# Nanobody recognition of an Enterobacterales DNA-binding protein

The target is a DNA-binding protein from Enterobacterales.

Target sequence: MANYGLFVKGKMLGARQRPKVNGQGYYNEIGVGLEIPDGFGGTKSDQVIIRVSQSLVNAGLMNQANSFVGKLVQIPVYVRAWSMEGRDGVTYNLSNDAAITEIKG

Starting nanobody, numbered sequentially along the chain: QVKLQESGGGLVQPGGSLRLSCASSVPISSFSAMGWYRQAPGKQRELVAGIPDGGIPFYADSVKGRFTISRDDAKNTVFLQMNSLTTEDTAVYYCNALLQRGGNLYKYWGQGTQVTVSS

Computed backbone of the complex, before any changes:
């Protein structure tokens, strides 16, 4: 069990499949809802989309994610960054051997 | 060792089409993004199209709607379909791949393939 690393903590939104652009097949994803400070003493909603590898899909991760919809979870991730001439971004990926952990308090 | 090999360039008339390919010596799923750049004589190299792993492709304004980037992970290949070509598209086209390792982002380039659009 990993004790260190990057985690996304938030409300489980569930699992989805997104068709690959100009290709065959699907990306497997889970969504996590965030509440981020708005600078005025409140919060605004946001979300993070986490890629799920085929091996984790085969291990039941998408079904596990759907069973946690609405619950506060902690999800281990790794981040892959890219930058191309003034455009940049990151993708969040579910860590290998990952488990979704419900946080109860 | 990462190696990228472009193919599919050549001479084409205005209005024509070409399809460029970029074969990788390693799985392209290992890259955080791949893309195509081009460099015309006397000009700076410029982004043409990019495809982040798991993300949405994006395009330079000058090619949007005419060019399509795609990938085939099973073949370790990225493609650029170029339609409705004009003389403004004449350039050397370079395949680019980004590898994220730890805190570093490594860039790899192919040797380039010439695309010439002329009557």
């Amino acid at each position: 069990m990993a004790n260190y690393g990057l985690f996304v903590k938030g409300k489980m939104l569930g699992a989805r499949q997104r068709p690959k652009v100009n290709g065959q097949g699907y990306y497997n994803e889970i969504g996590v809802g965030l509440e981020i400070p708005d600078g005025f003493g409140g919060t605004k909603s946001d979300q993070v989309i986490i890629r799920v590898s085929q091996s984790l899909v085969n291990a039941g991760l998408m079904n596990q994610a759907n069973s946690f919809v609405g619950k506060l979870v902690q999800i281990p991730v790794y981040v892959r960054a890219w930058s191309m001439e003034g455009r940049d971004g990151v993708t969040y990926n579910l860590s290998n051997d990952a488990a979704i952990t419900e946080i109860k308090g | 060792q990462v190696k990228l090999q472009e193919s599919g360039g050549g001479l084409v008339q205005p209005g024509g089409s070409l399809r460029l390919s970029c074969a990788s010596s390693v799985p392209i799923s290992s890259f955080s993004a791949m893309g195509w750049y081009r460099q015309a004589p006397g000009k700076q190299r410029e982004l043409v199209a990019g495809i982040p792993d798991g993300g949405i492709p994006f395009y330079a304004d000058s090619v949007k709607g005419r060019f399509t980037i795609s990938r085939d992970d099973a073949k370790n290949t990225v493609f650029l379909q170029m339609n409705s070509l004009t003389t403004e598209d004449t350039a050397v086209y370079y395949c680019n791949a980004l590898l994220q390792r730890g805190g570093n982002l490594y860039k790899y380039w192919g040797q380039g393939t010439q695309v010439t659009v002329s009557s």

All structures and outcomes here are computed predictions rather than measurements.

## 1. F58M and L98Y

Phe58 in the binder's CDR2 rests against target Trp82, Met84 and Arg87, while Leu98 in CDR3 meets target Trp82, Ser83 and Met84. With F58M and L98Y, the predicted binding verdict is strongly unfavorable. No reliable docking arrangement emerges. Removing one ring and adding another may spoil the fit around Trp82, but the mutations cannot be judged separately.

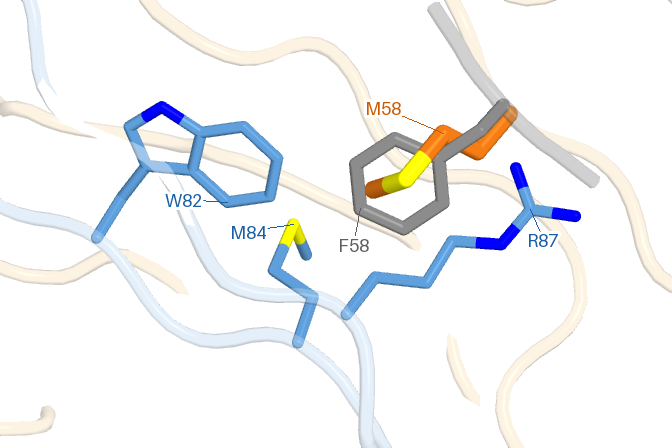
F58M beside target Trp82, Met84 and Arg87, with the old side chain gray, the new one orange and target residues blue. Each close-up shows one of several predicted models, with close polar atoms joined by dashes; the description keeps to bonds found in a majority of the models.

## 2. F31L and Y59L

The binder's Phe31 and Tyr59 make backbone hydrogen bonds to target Arg80 and Arg87, respectively. Given F31L and Y59L, the variant is expected to roughly equal the baseline. Leu59 keeps its bond, Leu31 only grazes Arg80, and binder Ser70 leaves target Asn22. Neither aromatic ring seems essential.

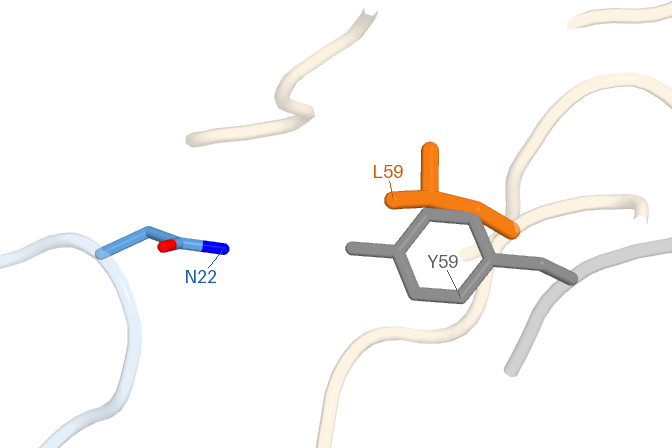
Y59L, shown with target Asn22.

## 3. A33W and D53H

Binder Ala33 lies against target Trp82, and Asp53 forms salt bridges with target Arg51 and Arg80. A33W and D53H are expected to weaken the complex severely. The variant's placement is uncertain. Tryptophan may crowd a space suited to a methyl group, and histidine lacks the negative charge that complements the arginines.

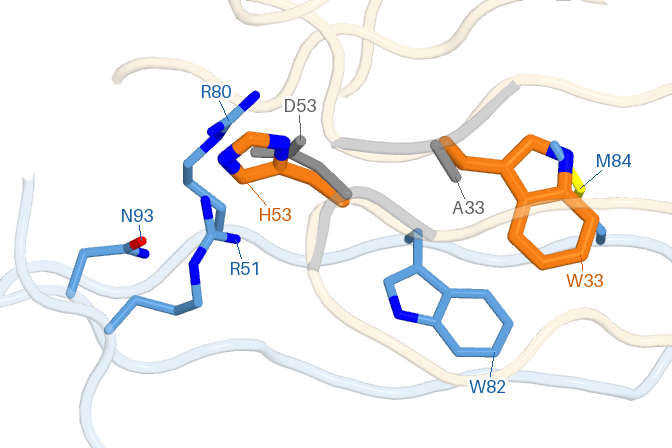
D53H and A33W overlaid on the baseline pose, near target Arg51, Arg80 and Trp82.

## 4. S30G and L105I

The backbone of binder Ser30 bonds to target Arg80, and Leu105 contacts target Trp82. In prediction, the S30G and L105I mutant looks about level with the baseline. Gly30 makes only marginal contact, while Ile105 covers target Ala81 and Trp82. Swapping leucine for its isomer plausibly preserves the hydrophobic fit.

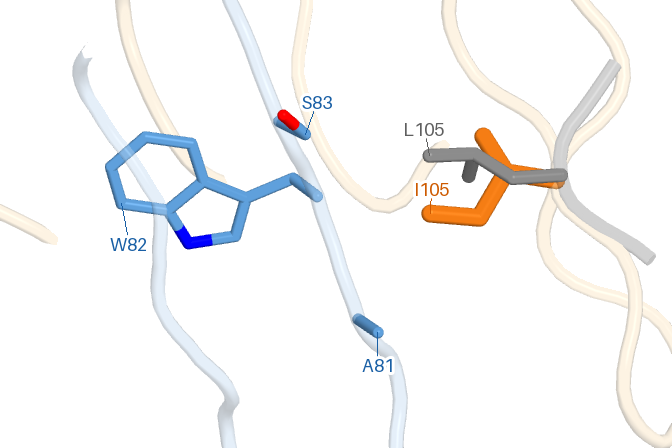
L105I beside target Ala81, Trp82 and Ser83.

## 5. Y59A and L105A

These mutations shorten binder Tyr59, whose backbone bonds to target Arg87, and Leu105, which touches target Trp82. The variant is predicted to be the stronger binder and becomes the baseline.

Ala59 scarcely reaches Arg87, and Ala105 has no lasting contact. Elsewhere, binder Gly54 gains a backbone bond to target Tyr27, and binder Pro57 and Arg71 engage target Asn22. Binder Asp53 loses its backbone bond to target Arg51, and Leu98 leaves target Ser83. The mutated sites do not explain the gain, which may reflect a small repositioning.

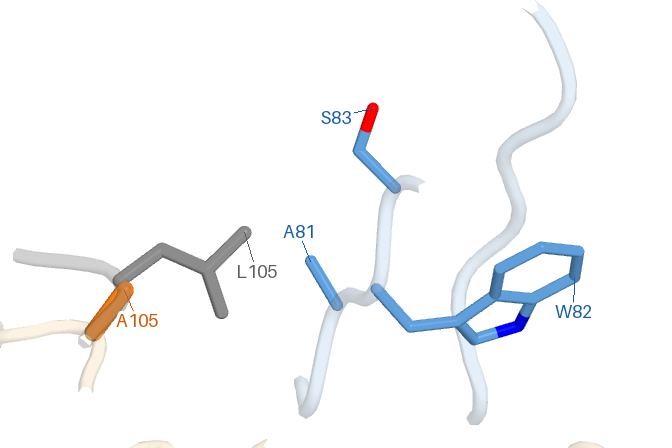
L105A beside target Ala81, Trp82 and Ser83.

## 6. S30T, F58R and L98V

Binder Ser30 bonds to target Arg80, Phe58 and Leu98 share target Trp82 and Met84, and Phe58 also meets target Arg87. For S30T, F58R and L98V, the computed verdict is strongly unfavorable. The complex has no dependable model. One possible cause is that Arg58 replaces a hydrophobic ring with a positive charge beside Arg87.

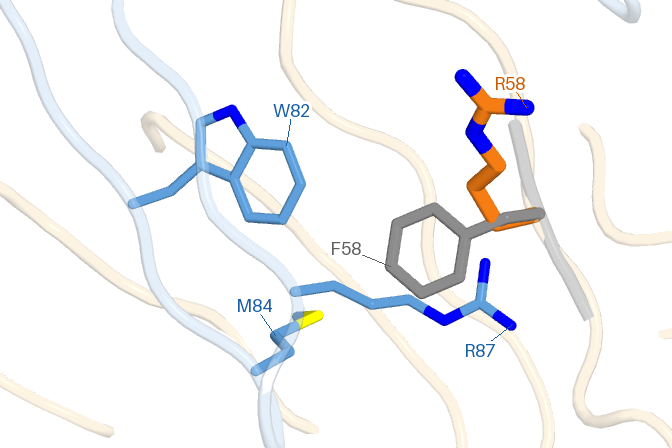
F58R overlaid on the baseline pose, near target Trp82, Met84 and Arg87.

## 7. F31L and I56L

In this baseline, binder Phe31 only brushes target Arg80, and Ile56 does the same to target Val21. Given F31L and I56L, the variant is expected to surpass the baseline, and both mutations are carried forward.

Leu31 bonds to Arg80 through its backbone, and Leu56 settles against Val21. Binder Arg71 gains a hydrogen bond to target Tyr27, though it also approaches the like-charged target Lys20. F31L brought no gain in variant 2, so I56L or the changed surroundings may matter.

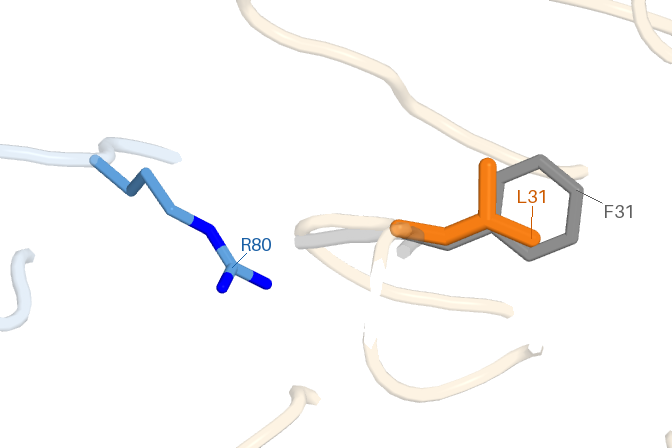
F31L beside target Arg80.

## 8. I51Y, L98E and A105L

Binder Ile51 skims target Val21 and Asn22, Leu98 rests on target Trp82 and Met84, and Ala105 has no steady partner. I51Y, L98E and A105L are expected to strengthen the complex, and together they form the new baseline.

Tyr51 lies against Val21 and hydrogen-bonds to its backbone. Glu98 contacts Trp82 and bonds to the backbone of target Ser83, as does binder Lys107, while the restored Leu105 returns to Trp82. Side chains that combine packing with polar bonding probably outweigh the lost contacts of binder Pro57 with target Asn22 and Gln100 with target Ala81.

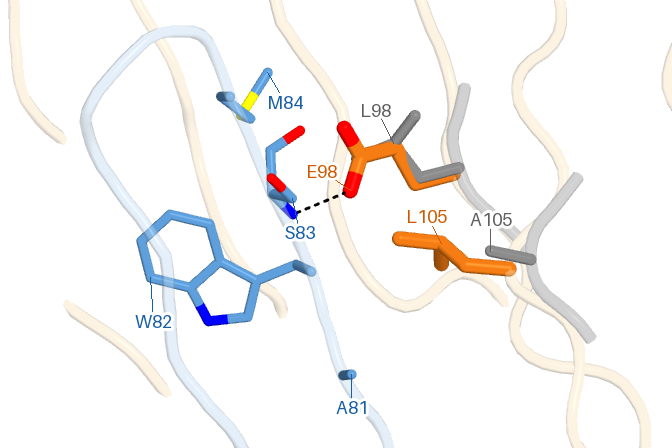
L98E and A105L beside target Ala81, Trp82, Ser83 and Met84.

## 9. S29I and S30G

Binder Ser29 and Ser30 both offer backbone hydrogen bonds to target Arg80. In prediction, the S29I and S30G mutant looks like a step backward. Ile29 retains its bond, but Gly30 hardly touches Arg80, and binder Arg71 loses its bond to target Tyr27. Since S30G was tolerated in variant 4, isoleucine's bulk or the combination may be responsible.

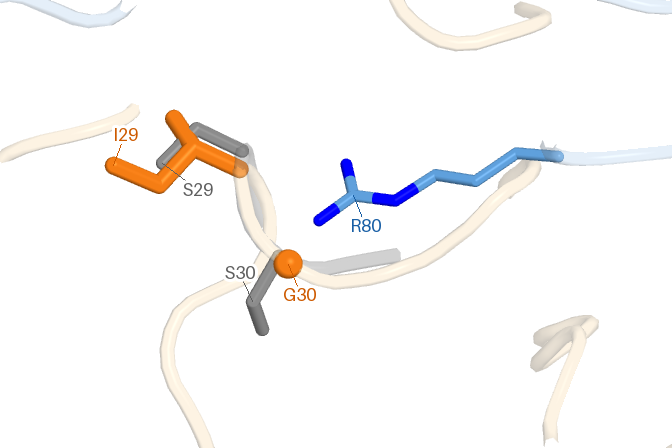
S29I and S30G beside target Arg80.

## 10. G35P and G54I

Binder Gly35 is just within reach of target Met84, and the Gly54 backbone bonds to target Arg18 and Tyr27. With G35P and G54I, the variant is predicted to be a much weaker binder.

Pro35 meets Met84, and Ile54 keeps its bonds while pressing on target Tyr27, Glu29, Arg51 and Thr91. However, binder Ala33 and Phe58 leave target Trp82, and Tyr51 no longer packs against target Val21. The added bulk appears to displace more useful contacts.

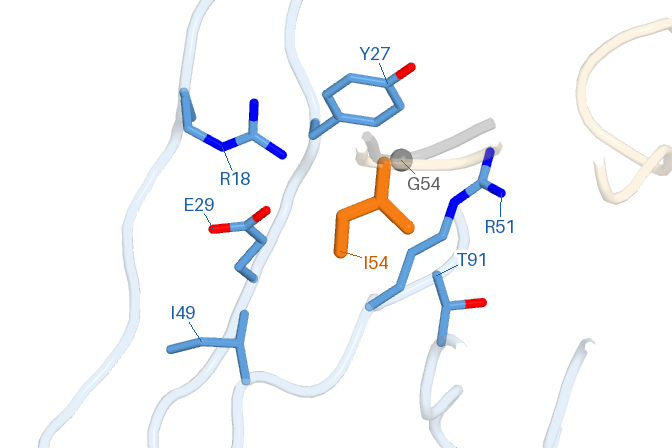
G54I among target Arg18, Tyr27, Glu29, Arg51 and Thr91.

## 11. P52L and Q100P

Binder Pro52 sits on target Trp82, while Gln100 lies along target Arg80 and bonds to the backbone of target Ala81. For P52L and Q100P, the predicted verdict is strongly unfavorable. No convincing binding geometry is found. Proline cannot reproduce glutamine's side-chain hydrogen bond, and moving prolines may reshape both loops.

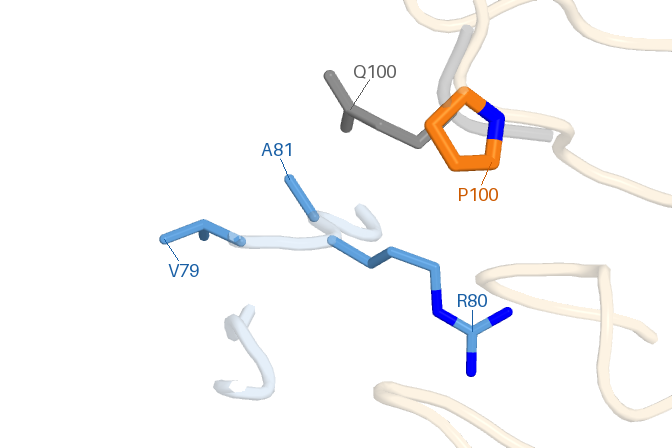
Q100P overlaid on the baseline pose, near target Val79, Arg80 and Ala81.

## 12. G50A and G54H

Binder Gly50 grazes target Met84, and Gly54 bonds to target Arg18 and Tyr27. Given G50A and G54H, the variant is expected to fall short of the baseline.

Ala50 remains peripheral, while His54 adds packing and a hydrogen bond to target Arg51. Yet binder Asp53 loses its salt bridge to target Arg80, Phe58 leaves Met84, and Ala59 loses its backbone bond to target Arg87. As in variant 10, a side chain at position 54 may push CDR2 out of place.

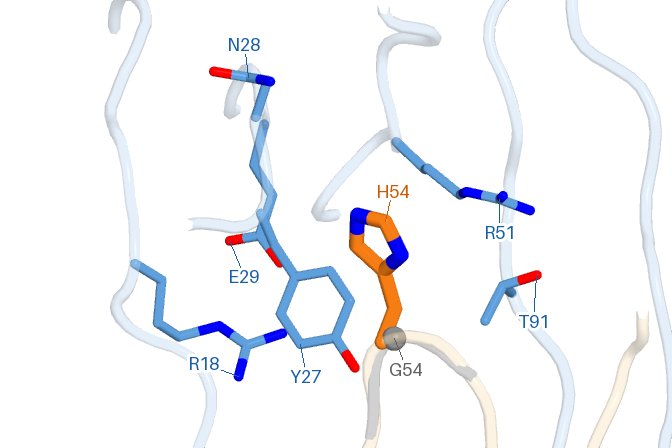
G54H among target Arg18, Tyr27, Glu29 and Arg51.

## 13. S29A and L56Y

Binder Ser29 bonds to target Arg80 through its backbone, and Leu56 now only lightly touches target Val21. S29A and L56Y are expected to leave the complex about as strong as before, so the baseline stays. Ala29 keeps the bond, which needs no hydroxyl. Tyr56 spans target Arg18 and Val21, and the backbone of binder Gly55 bonds to Arg18, without evident benefit.

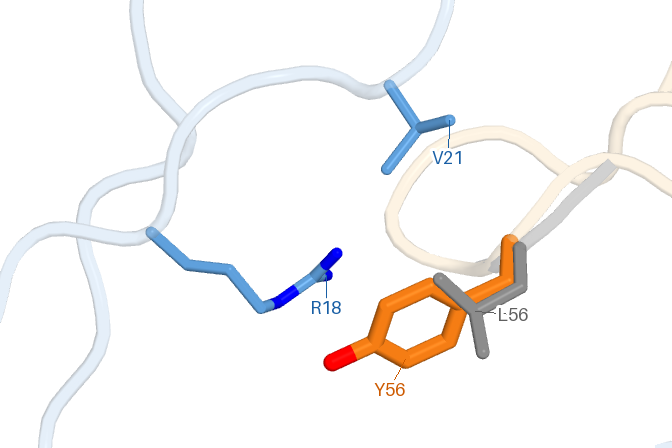
L56Y beside target Arg18 and Val21.

## 14. S30D and E98V

Binder Ser30 bonds to target Arg80, while Glu98 contacts target Trp82 and bonds to the backbone of target Ser83. In prediction, the S30D and E98V mutant looks like an even trade and is not retained.

Asp30 forms no salt bridge, barely reaching Arg80. Val98 rests on Trp82 and target Met84, which binder Phe58 leaves. Extra packing around target Ala81 and Trp82 may offset the lost hydrogen bonds. Valine's tolerance here casts further suspicion on F58R in variant 6.

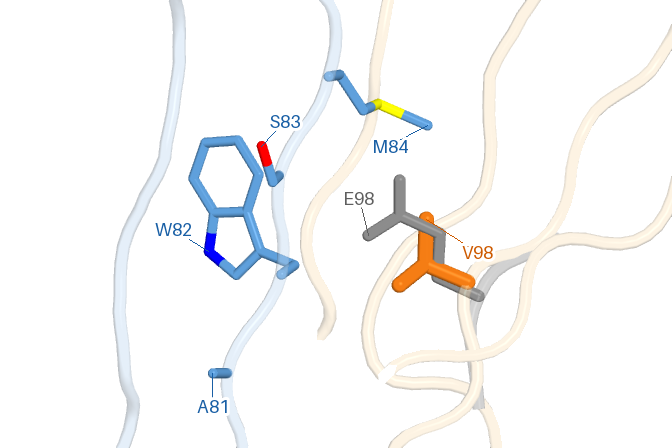
E98V beside target Ala81, Trp82, Ser83 and Met84.

## 15. D53Q and F58M

Binder Asp53 pairs with target Arg51 and Arg80, and Phe58 covers target Trp82, Met84 and Arg87. With D53Q and F58M, the variant is predicted to bind far more weakly.

Met58 keeps the same partners, but neutral Gln53 loses the salt bridges. The bonds from binder Ser29 to Arg80 and from binder Arg71 to target Tyr27 also disappear. Lost charge pairing is the likeliest cause, although methionine may also fit less well than a flat ring.

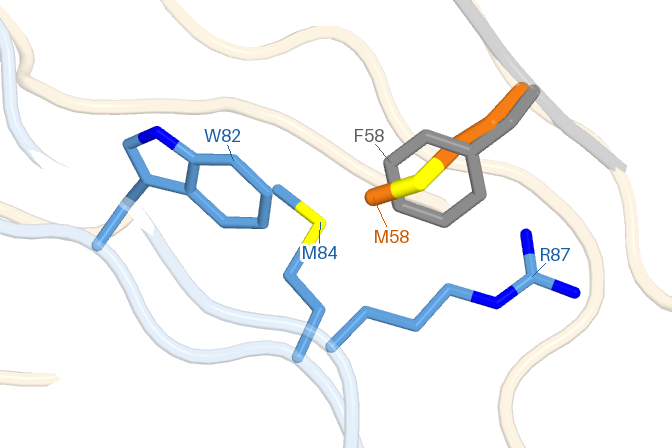
F58M beside target Trp82, Met84 and Arg87.

## 16. M34Q and P52L

Binder Met34 has only fleeting contact with target Met84, and Pro52 rests on target Trp82. For M34Q and P52L, the computed verdict is strongly unfavorable. As with P52L in variant 11, the binder cannot be placed reliably. Proline's compact, rigid ring may be needed, though a polar residue at the usually buried position 34 could also disturb the fold.

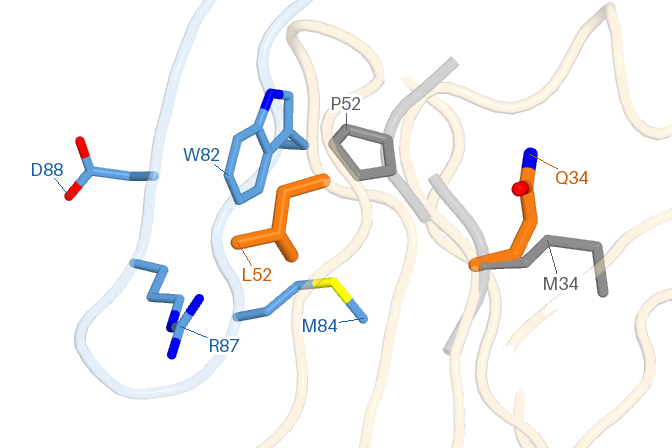
P52L and M34Q overlaid on the baseline pose, near target Trp82, Met84 and Arg87.

## What the predictions favor

The best design is variant 8, which carries F31L, I51Y, I56L, Y59A and L98E. It is predicted to bind far better than the starting nanobody, with a confidently modelled interface.

Final sequence: QVKLQESGGGLVQPGGSLRLSCASSVPISSLSAMGWYRQAPGKQRELVAGYPDGGLPFAADSVKGRFTISRDDAKNTVFLQMNSLTTEDTAVYYCNAELQRGGNLYKYWGQGTQVTVSS

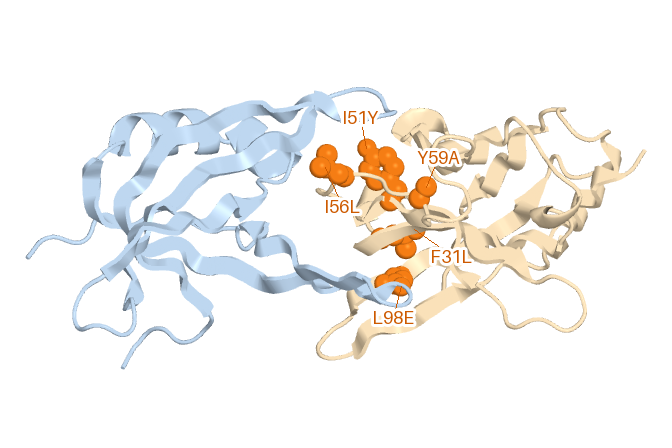
The final complex, with the target pale blue, the binder pale orange and side chains that differ from the start as orange spheres.

Because mutations always came in groups, preferences at single positions remain inferences. The predictions favor a close fit around target Trp82 and Met84, made by a small Ala33, a rigid Pro52 and an aromatic Phe58 on the binder. Glutamate or valine suits position 98, and position 105 is permissive. Binder Gln100, Glu98 and Lys107 bond to the target backbone at Ala81 and Ser83, while framework Tyr37 and Leu47 meet target Glu85.

The target's basic residues favor acidic partners within reach: binder Asp53 for Arg51 and Arg80, and binder Asp73 for Lys20. Binder positions 29, 30 and 59 contribute through their backbones, and small side chains suffice. Near target Val21 and Asn22, the predictions favor a binder Tyr51 that both packs and hydrogen-bonds, supported by framework residues 69 to 71.

The changes to avoid are neutralizing binder Asp53, replacing Phe58 or Pro52, enlarging Ala33 or Gly54, and placing proline at position 35 or 100. Added contacts are not favored when they cost the packing on target Trp82 or the charge pairing with its neighboring arginines.